# Designing a minibinder for a DUF6036 nucleotidyltransferase

The target was a DUF6036 family nucleotidyltransferase from Archangium.

Target sequence: MREHDATLLEQFLRAVDDELETAQEIIIIGGAALSIAYRNSYATRDIDLWSNPSPAFWAACQRARARLQLDVPVSPAGVAQAPQDFESRLLRVEHLGLKQLTVWVPERHDLALMKTVRGAANDLEAIREMHEEAPLVLETLIARFHETDVIGSRGMFRLAFLEVVALLFGEPVAQQAAAGL

Starting binder sequence: HLSERQIYILIAKYILVGELGIPEENIQNVKIRLEVDEDGNEYFYVTWDEYDDDGNKLEPKETKSYIKKNQ

Predicted complex (target, then binder):
């Protein structure tokens, strides 16, 4: 059983599901994906979506907000920096008991790379917690790093990624990895 | 082979680096999506984090880049 209290985001998604008359699919990314799918302590009140869902989904969100008297911000679709083909590795969230709404999240290595782009202290702690819960594989992280289409400084992204490697696997491992990056 | 996502990434780079002239090394955390305004005009909505030459993070930035249609 989940904690005594259901999270705000999970309550909202169940309410959205109740308001849907037809099957809808969403891809949740960012901190909401960590909270909902990976049992992460990362706190967020926002739901970031990878793609722009249908008008029916947005209408259901409005009715859910009105019914719960909650304002859960839901950001419409945006293409963010992510590993190539991460969509082929999406995982379905099963524990919410949804009927009409299917919730997908990135596989944990892809999500770690998405968080690496930001590189904030909270992002690093979230990645460390992911690794403790279910170990991330170094070779997979390196492959996803090379497959990540970044806009902006690849040098800053490389440095952020090496900081993640050092955090998860130690400084000597990061130093060895740096030669191939 | 370019996916729709990869095409959007290239468009975002063109807008930020090409049109706006922002040094690529000063850009991070880029997001881009297609939107339609009240008049039915399509535009790319782009958000990003920007850094100055001293490495300080500026306020998050945003821009709209309208798609030219048949004129």
């Amino acid at each position: 059983m989940r904690e005594h209290d259901a999270t705000l985001l999970e309550q909202f998604l169940r309410a959205v599901d109740d308001e849907l008359e037809t099957a809808q699919e969403i891809i949740i990314i960012g901190g909401a994906a960590l909270s909902i799918a990976y049992r992460n302590s990362y706190a967020t009140r926002d739901i970031d979506l990878w793609s722009n869902p249908s008008p029916a989904f947005w209408a259901a969100c409005q009715r859910a907000r009105a019914r719960l008297q909650l304002d859960v911000p839901v950001s419409p679709a945006g293409v963010a920096q992510a590993p190539q083909d991460f969509e082929s590795r999406l995982l379905r969230v099963e524990h919410l008991g949804l009927k009409q709404l299917t919730v997908w999240v990135p596989e944990r290595h892809d999500l770690a790379l998405m968080k690496t782009v930001r590189g904030a202290a909270n992002d690093l702690e979230a990645i460390r917690e992911m690794h403790e819960e279910a170990p991330l594989v170094l070779e997979t992280l390196i492959a996803r790093f090379h497959e990540t289409d970044v806009i902006g400084s690849r040098g800053m992204f490389r440095l952020a990624f090496l900081e993640v490697v050092a955090l998860l696997f130690g400084e000597p491992v990061a130093q060895q990895a740096a030669a191939g990056l | 082979h370019l996916s729709e996502r990869q095409i959007y990434i290239l468009i975002a780079k063109y807008i930020l680096v090409g049109e706006l002239g922002i040094p690529e090394e000063n850009i991070q955390n880029v997001k881009i999506r297609l939107e339609v305004d009240e008049d039915g005009n399509e535009y790319f909505y782009v958000t990003w984090d920007e850094y100055d030459d001293d490495g300080n993070k500026l306020e998050p930035k945003e821009t709209k880049s309208y798609i030219k249609k048949n004129q």

All structures and binding outcomes here are computational predictions, and none comes from an assay.

## The first helix and the loops

The first design changed the binder's tyrosine 8 to aspartate and glutamate 25 to glutamine. Together, these mutations appeared to disfavor predicted binding relative to the starting baseline. Tyr8, in the first helix, had rested against the target's Val79, while loop residue Glu25 only grazed the target's Ser153 and Met156. The variant could not be placed reliably on the target. A charge beside valine was a plausible cause, though neither mutation was tested alone.

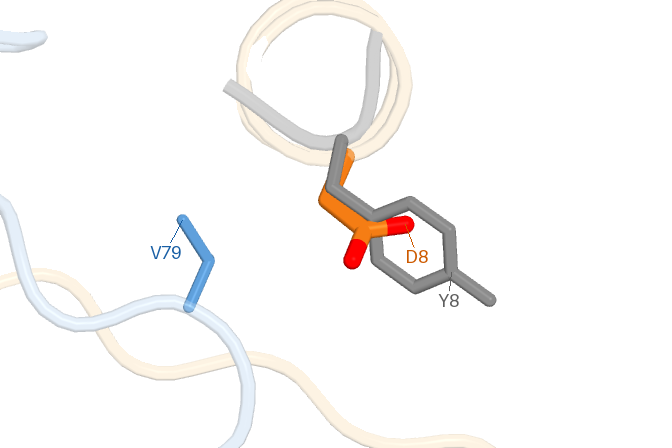
Tyrosine 8 to aspartate beside the target's Val79, with the old side chain in gray, the new one in orange and target residues in blue. These views use one predicted model apiece and draw its polar contacts as dashes; only those that persist from model to model count as bonds in the text.

The variant with glutamine 28 to leucine and tyrosine 51 to phenylalanine, both in loops, looked like a better binder than the baseline in the model. Leu28 gave up glutamine's hydrogen bond to the target's Ser153 backbone, but touched Phe157 as well as Met156. Phe51 stayed on Met156 and also reached the target's Arg118, whose backbone gained a hydrogen bond from binder Lys57. Less polar side chains probably suited this greasy patch, although the credit could not be divided. Both mutations were carried forward.

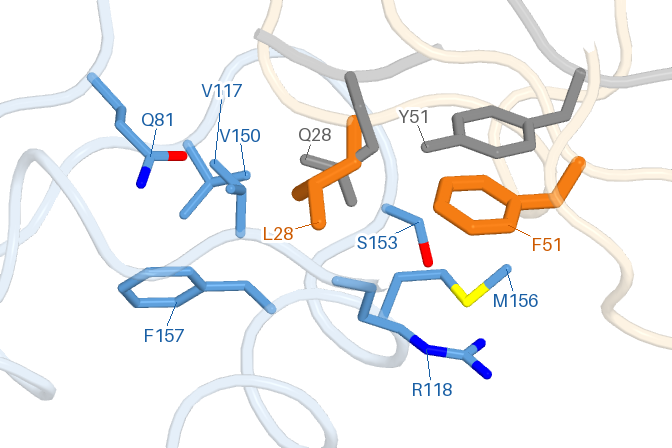
Glutamine 28 to leucine and tyrosine 51 to phenylalanine, with target residues including Arg118, Ser153, Met156 and Phe157.

Next came arginine 5 to asparagine with tyrosine 8 to leucine, and the result was a looser predicted binder than the baseline. From the first helix, Arg5 had reached the target's Trp50 and hydrogen-bonded to the backbone of Ala80 and Ala82. Asn5 merely brushed Gly78 and Val79, and Leu8 held no consistent contact. The shorter side chains seemed unable to span the gap.

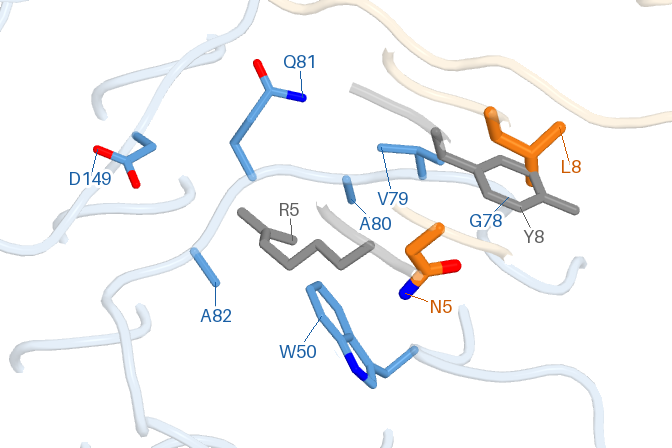
Arginine 5 to asparagine and tyrosine 8 to leucine, with target residues including Trp50, Val79, Ala80 and Ala82.

For leucine 28 to arginine, the calculation gave weaker binding. Leucine had nestled against the target's Met156 and Phe157, whereas the arginine variant had no trustworthy bound arrangement. A positive charge presumably sat poorly on that nonpolar surface, with the target's own Arg118 nearby.

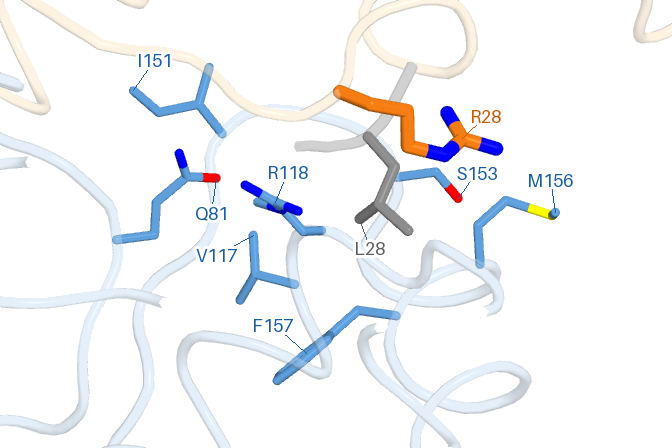
Leucine 28 to arginine, with target residues including Arg118, Met156 and Phe157.

## The first strand

Taken together, lysine 31 to leucine and isoleucine 32 to valine appeared to favor predicted binding. These residues lay in the binder's first strand, alongside a target loop. Lys31 had touched the target's Ala80, and Leu31 lay against Gly78 instead. Val32 kept the main-chain hydrogen bond to Val79 and added a close contact with it. In the binder's helix, Arg5 also met Val79 and Lys13 met Ile151. The pair may have let the strand settle more snugly, and both mutations joined the baseline.

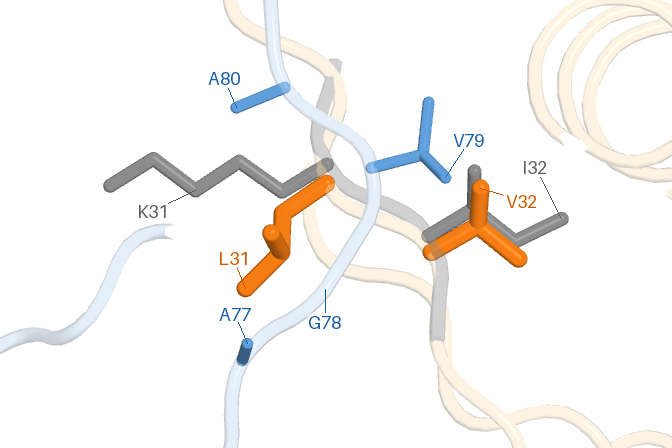
Lysine 31 to leucine and isoleucine 32 to valine, beside the target's Ala77, Gly78, Val79 and Ala80.

Further along the strand, the arginine 33 to histidine variant looked like a far worse binder in the model. Arginine had lain across the target's Pro76 and Ala77. Histidine touched Gly78 and hydrogen-bonded to the backbone of Pro76 and Gly78, but the binder's Lys13, Leu31 and Lys57 all lost contacts. The new hydrogen bonds seemed to come at the expense of the wider fit.

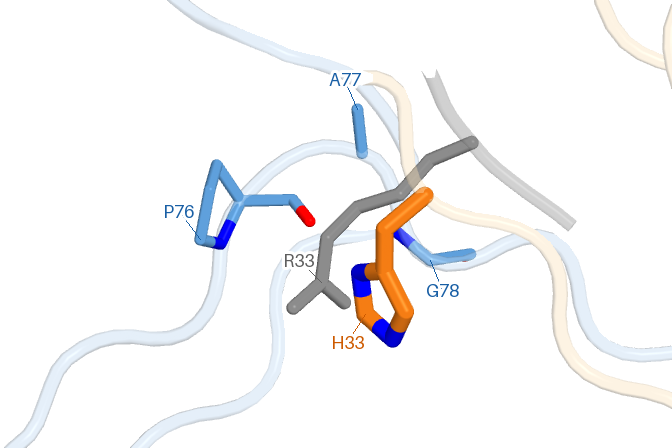
Arginine 33 to histidine, beside the target's Pro76, Ala77 and Gly78.

Pairing isoleucine 27 to valine with arginine 33 to histidine gave a much looser predicted binder than the baseline. In its loop, Val27 kept the main-chain bond to the target's Ser153 but lost isoleucine's contact with Gly152. His33 again shifted toward Gly78, and binder Val32 lost its close fit with Val79. Since histidine alone had been so costly, this said little about valine.

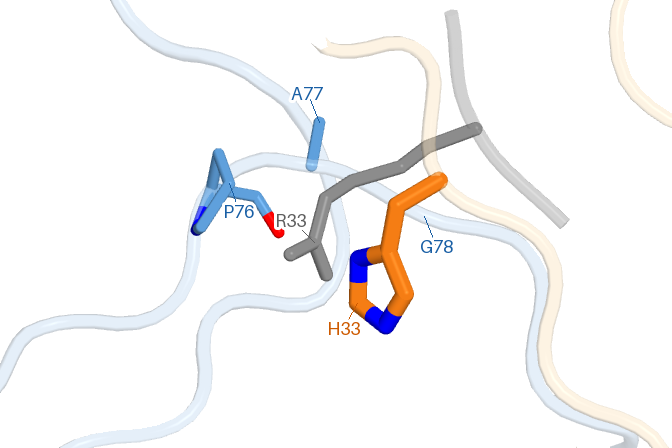
Arginine 33 to histidine in the double mutant, with the target's Pro76, Ala77 and Gly78.

## The loops around target residues 150 to 157

Computed binding was essentially unaltered by glycine 55 to tyrosine. This loop glycine had only skimmed the target's Met156, and tyrosine made proper contact with it. The added contact brought no evident benefit, perhaps because the binder's Leu28 and Phe51 already covered that methionine. Glycine stayed in the baseline.

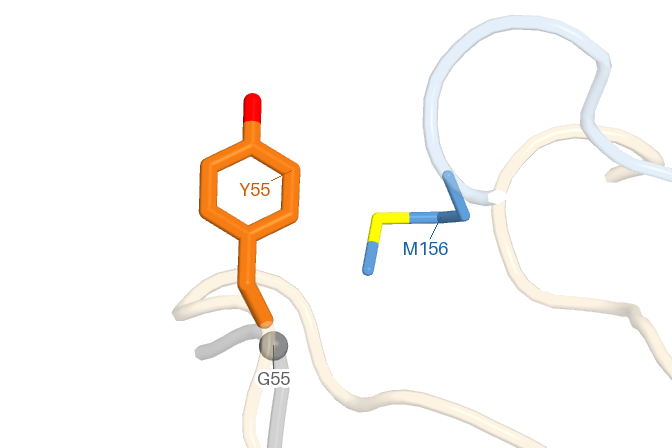
Glycine 55 to tyrosine, next to the target's Met156.

On its own, asparagine 26 to histidine appeared neutral for predicted binding. Neither side chain engaged the target consistently from this loop position, which probably explained the indifference. Binder Arg33 lost its contact with the target's Pro76 at no apparent cost. The mutation was not kept.

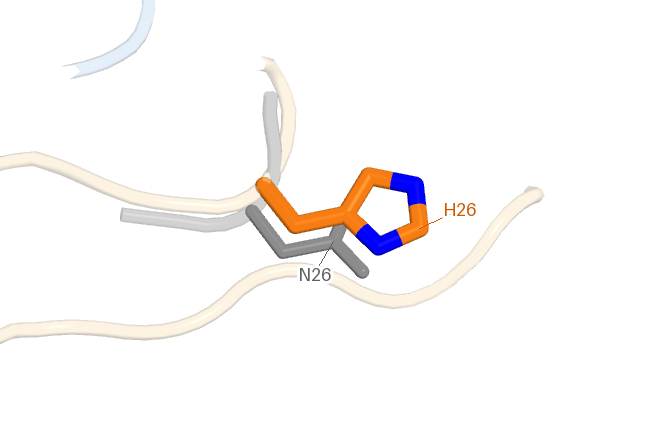
Asparagine 26 to histidine, with no target residue close enough to be drawn.

The design with isoleucine 27 to threonine and valine 30 to glutamine looked much worse than the baseline in the prediction. Thr27 lost the contact with the target's Gly152. Val30 had rested on Ile151 and hydrogen-bonded through its backbone to Gln81, whereas Gln30 turned to Arg118. The binder's Asn29 took over the Ile151 and Gln81 contacts, and Leu28 left Met156. Making both positions polar apparently rearranged the loop.

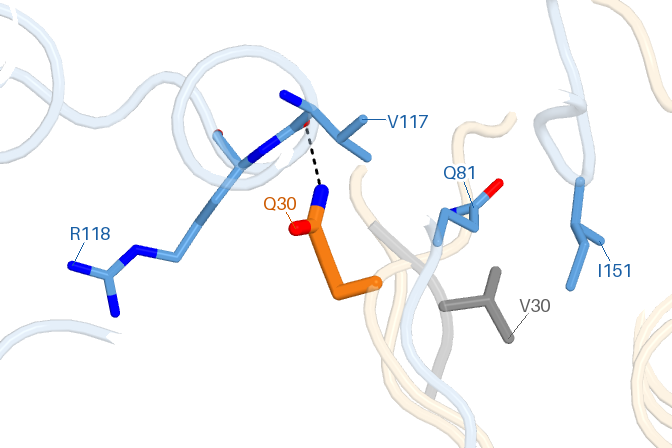
Valine 30 to glutamine, with the target's Gln81, Val117, Arg118 and Ile151.

With phenylalanine 51 to tryptophan, the resulting design was predicted to bind more loosely. Both rings touched the target's Met156, but binder Lys57 lost its hydrogen bond to the Arg118 backbone and Lys13 came off Ile151. The larger ring may have nudged the binder out of position without reaching anything new.

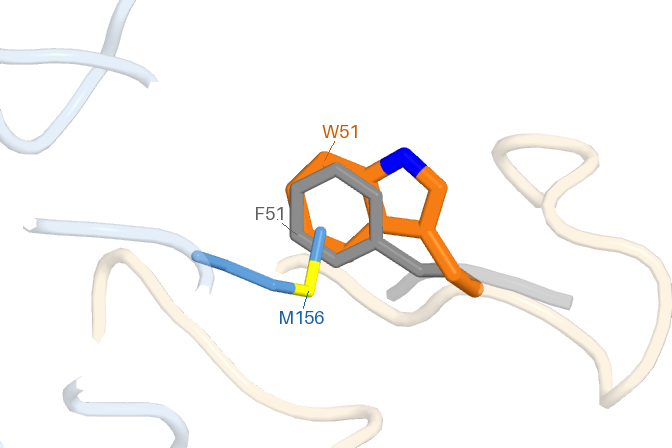
Phenylalanine 51 to tryptophan, against the target's Met156.

For isoleucine 27 to phenylalanine, the calculation gave tighter binding. Phenylalanine preserved the main-chain bond to the target's Ser153 and the contact with Gly152, and extended onto Ile151. Glycine leaves the backbone exposed, so a flat ring could plausibly lie over it while covering the neighboring isoleucine. Phe27 became part of the baseline.

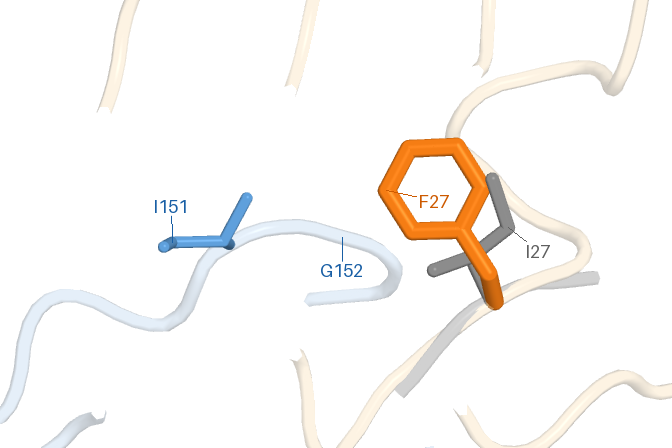
Isoleucine 27 to phenylalanine, beside the target's Ile151 and Gly152.

In combination, glutamate 25 to arginine and leucine 28 to isoleucine appeared to disfavor predicted binding. Arg25 retained the backbone hydrogen bond that glutamate had made to the target's Ser153. Leu28 by now touched Val150 as well as Met156 and Phe157, and isoleucine, which branches nearer the backbone, missed Val150. Either that loss or the charge reversal could have been responsible.

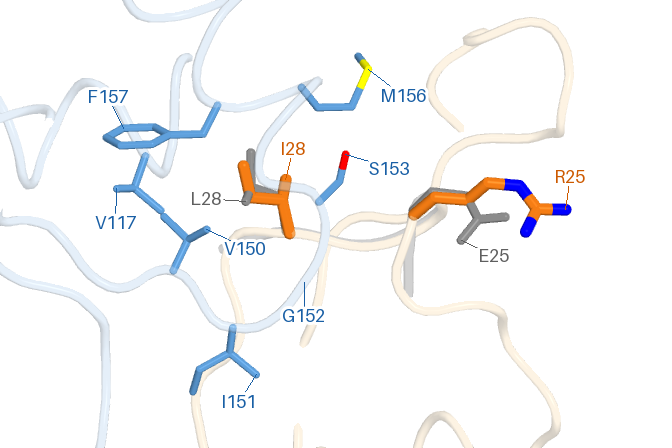
Glutamate 25 to arginine and leucine 28 to isoleucine, with target residues including Val150, Ser153, Met156 and Phe157.

The variant with phenylalanine 27 to isoleucine and leucine 28 to phenylalanine looked like a far poorer binder in the model. Moving the ring one residue along cost position 27 its contact with the target's Ile151, while Phe28 traded Val150 for Val117. The binder's Arg33 also left Pro76 and Ala77, and Lys57 lost its bond to Arg118. The ring's location evidently mattered.

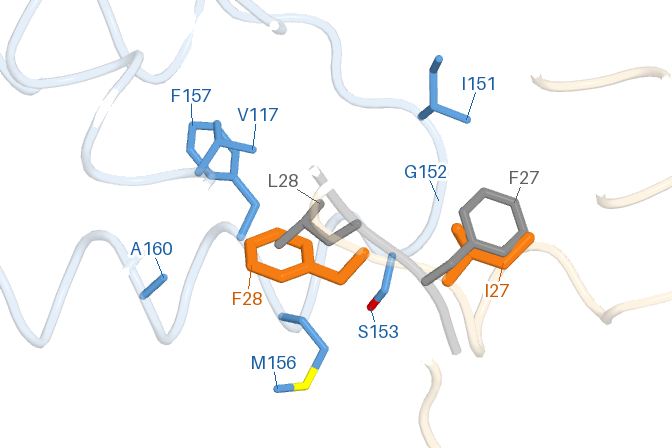
Phenylalanine 27 to isoleucine and leucine 28 to phenylalanine, with target residues including Val117, Ile151, Met156 and Phe157.

Leucine 28 to phenylalanine was then evaluated alone, and it gave a much looser predicted binder than the baseline. The ring kept all of leucine's partners and added the target's Val117, yet binder Glu25 lost its bond to Ser153, and Lys13 and Arg33 slipped off Ile151 and Pro76. Phenylalanine was probably too bulky here, propping the surfaces apart elsewhere.

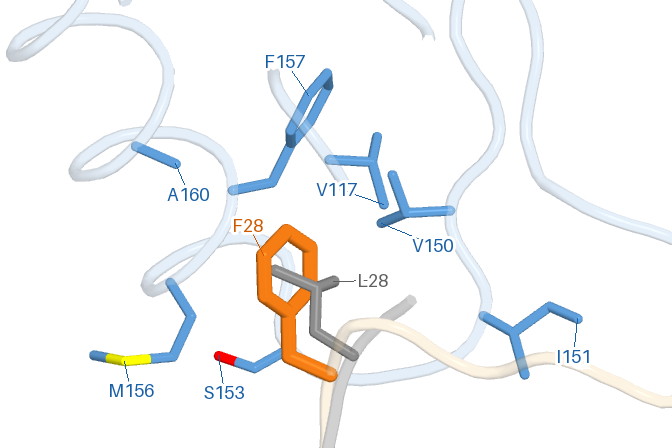
Leucine 28 to phenylalanine, with target residues including Val117, Val150, Met156 and Phe157.

## The first helix and the loop that follows it

Computed binding was far weaker for arginine 5 to alanine with phenylalanine 27 to glutamine. Ala5 still touched the target's Val79 but could not reproduce arginine's hydrogen bond to the Ala80 backbone. Gln27 stayed on Gly152 but lost Ile151, and the nearby binder residues Glu24 and Glu25 also gave up contacts. Both sites were disturbed, so the blame could not be apportioned.

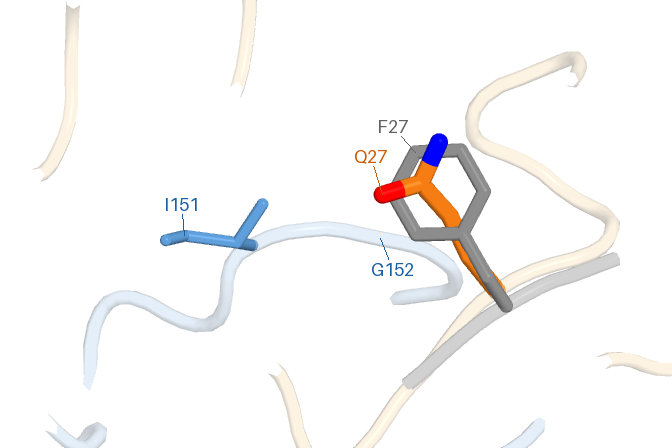
Phenylalanine 27 to glutamine, beside the target's Ile151 and Gly152.

Together, arginine 5 to leucine and glutamate 24 to lysine appeared to disfavor predicted binding strongly. Leu5 kept the contact with the target's Val79 but lacked the bond to Ala80. Lys24 matched glutamate's contact with Gly152 and its main-chain bond to Ser153, while binder Leu31 and Arg33 lost their hold on the target. The local contacts pointed to the missing arginine, although the charge reversal could not be excluded.

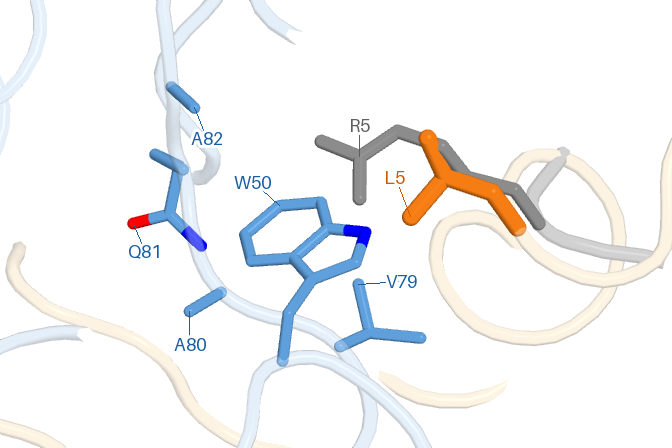
Arginine 5 to leucine, with target residues including Trp50, Val79 and Ala80.

## The complex as a whole

The best design combined isoleucine 27 to phenylalanine, glutamine 28 to leucine, lysine 31 to leucine, isoleucine 32 to valine and tyrosine 51 to phenylalanine. It was predicted to bind far better than the starting design, with a confidently modelled interface.

Final binder sequence: HLSERQIYILIAKYILVGELGIPEENFLNVLVRLEVDEDGNEYFYVTWDEFDDDGNKLEPKETKSYIKKNQ

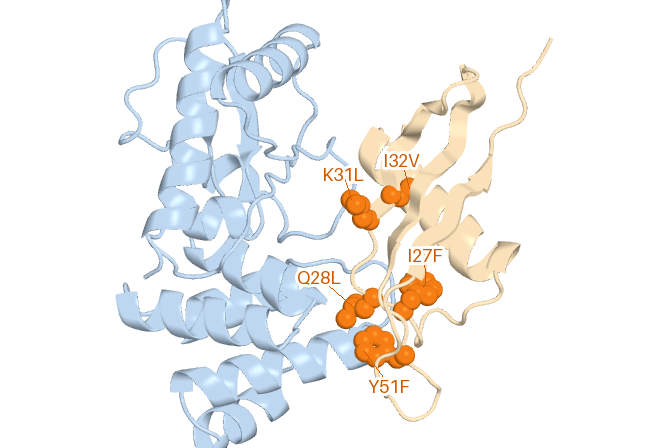
The whole final complex, with the target in pale blue, the binder in pale orange and the side chains that differ from the start as orange spheres.

## What the target wants from a binder

The predictions favored main-chain hydrogen bonds surrounded by well-fitted nonpolar side chains. Binder residues 24, 25 and 27 bonded to the target's Ser153, residue 30 to Gln81 and residue 32 to Val79. Around these, the models preferred phenylalanine at 27 over Ile151 and Gly152, leucine at 28 against Val150, Met156 and Phe157, and phenylalanine at 51 on Met156. Leu31 and Val32 were favored as a pair along Gly78 and Val79.

The models also favored keeping the binder's Arg33 across Pro76 and Ala77. Arg5, Tyr8 and Val30 looked worth retaining too, though each was replaced only alongside another mutation. Positions 26 and 55 tolerated the substitutions tried, without gain.

The predictions argued against arginine or phenylalanine at 28, tryptophan at 51, histidine at 33 and, less certainly, polar side chains at 27 and 30. An added contact was no guarantee of better predicted binding, particularly when the rest of the interface loosened to accommodate it.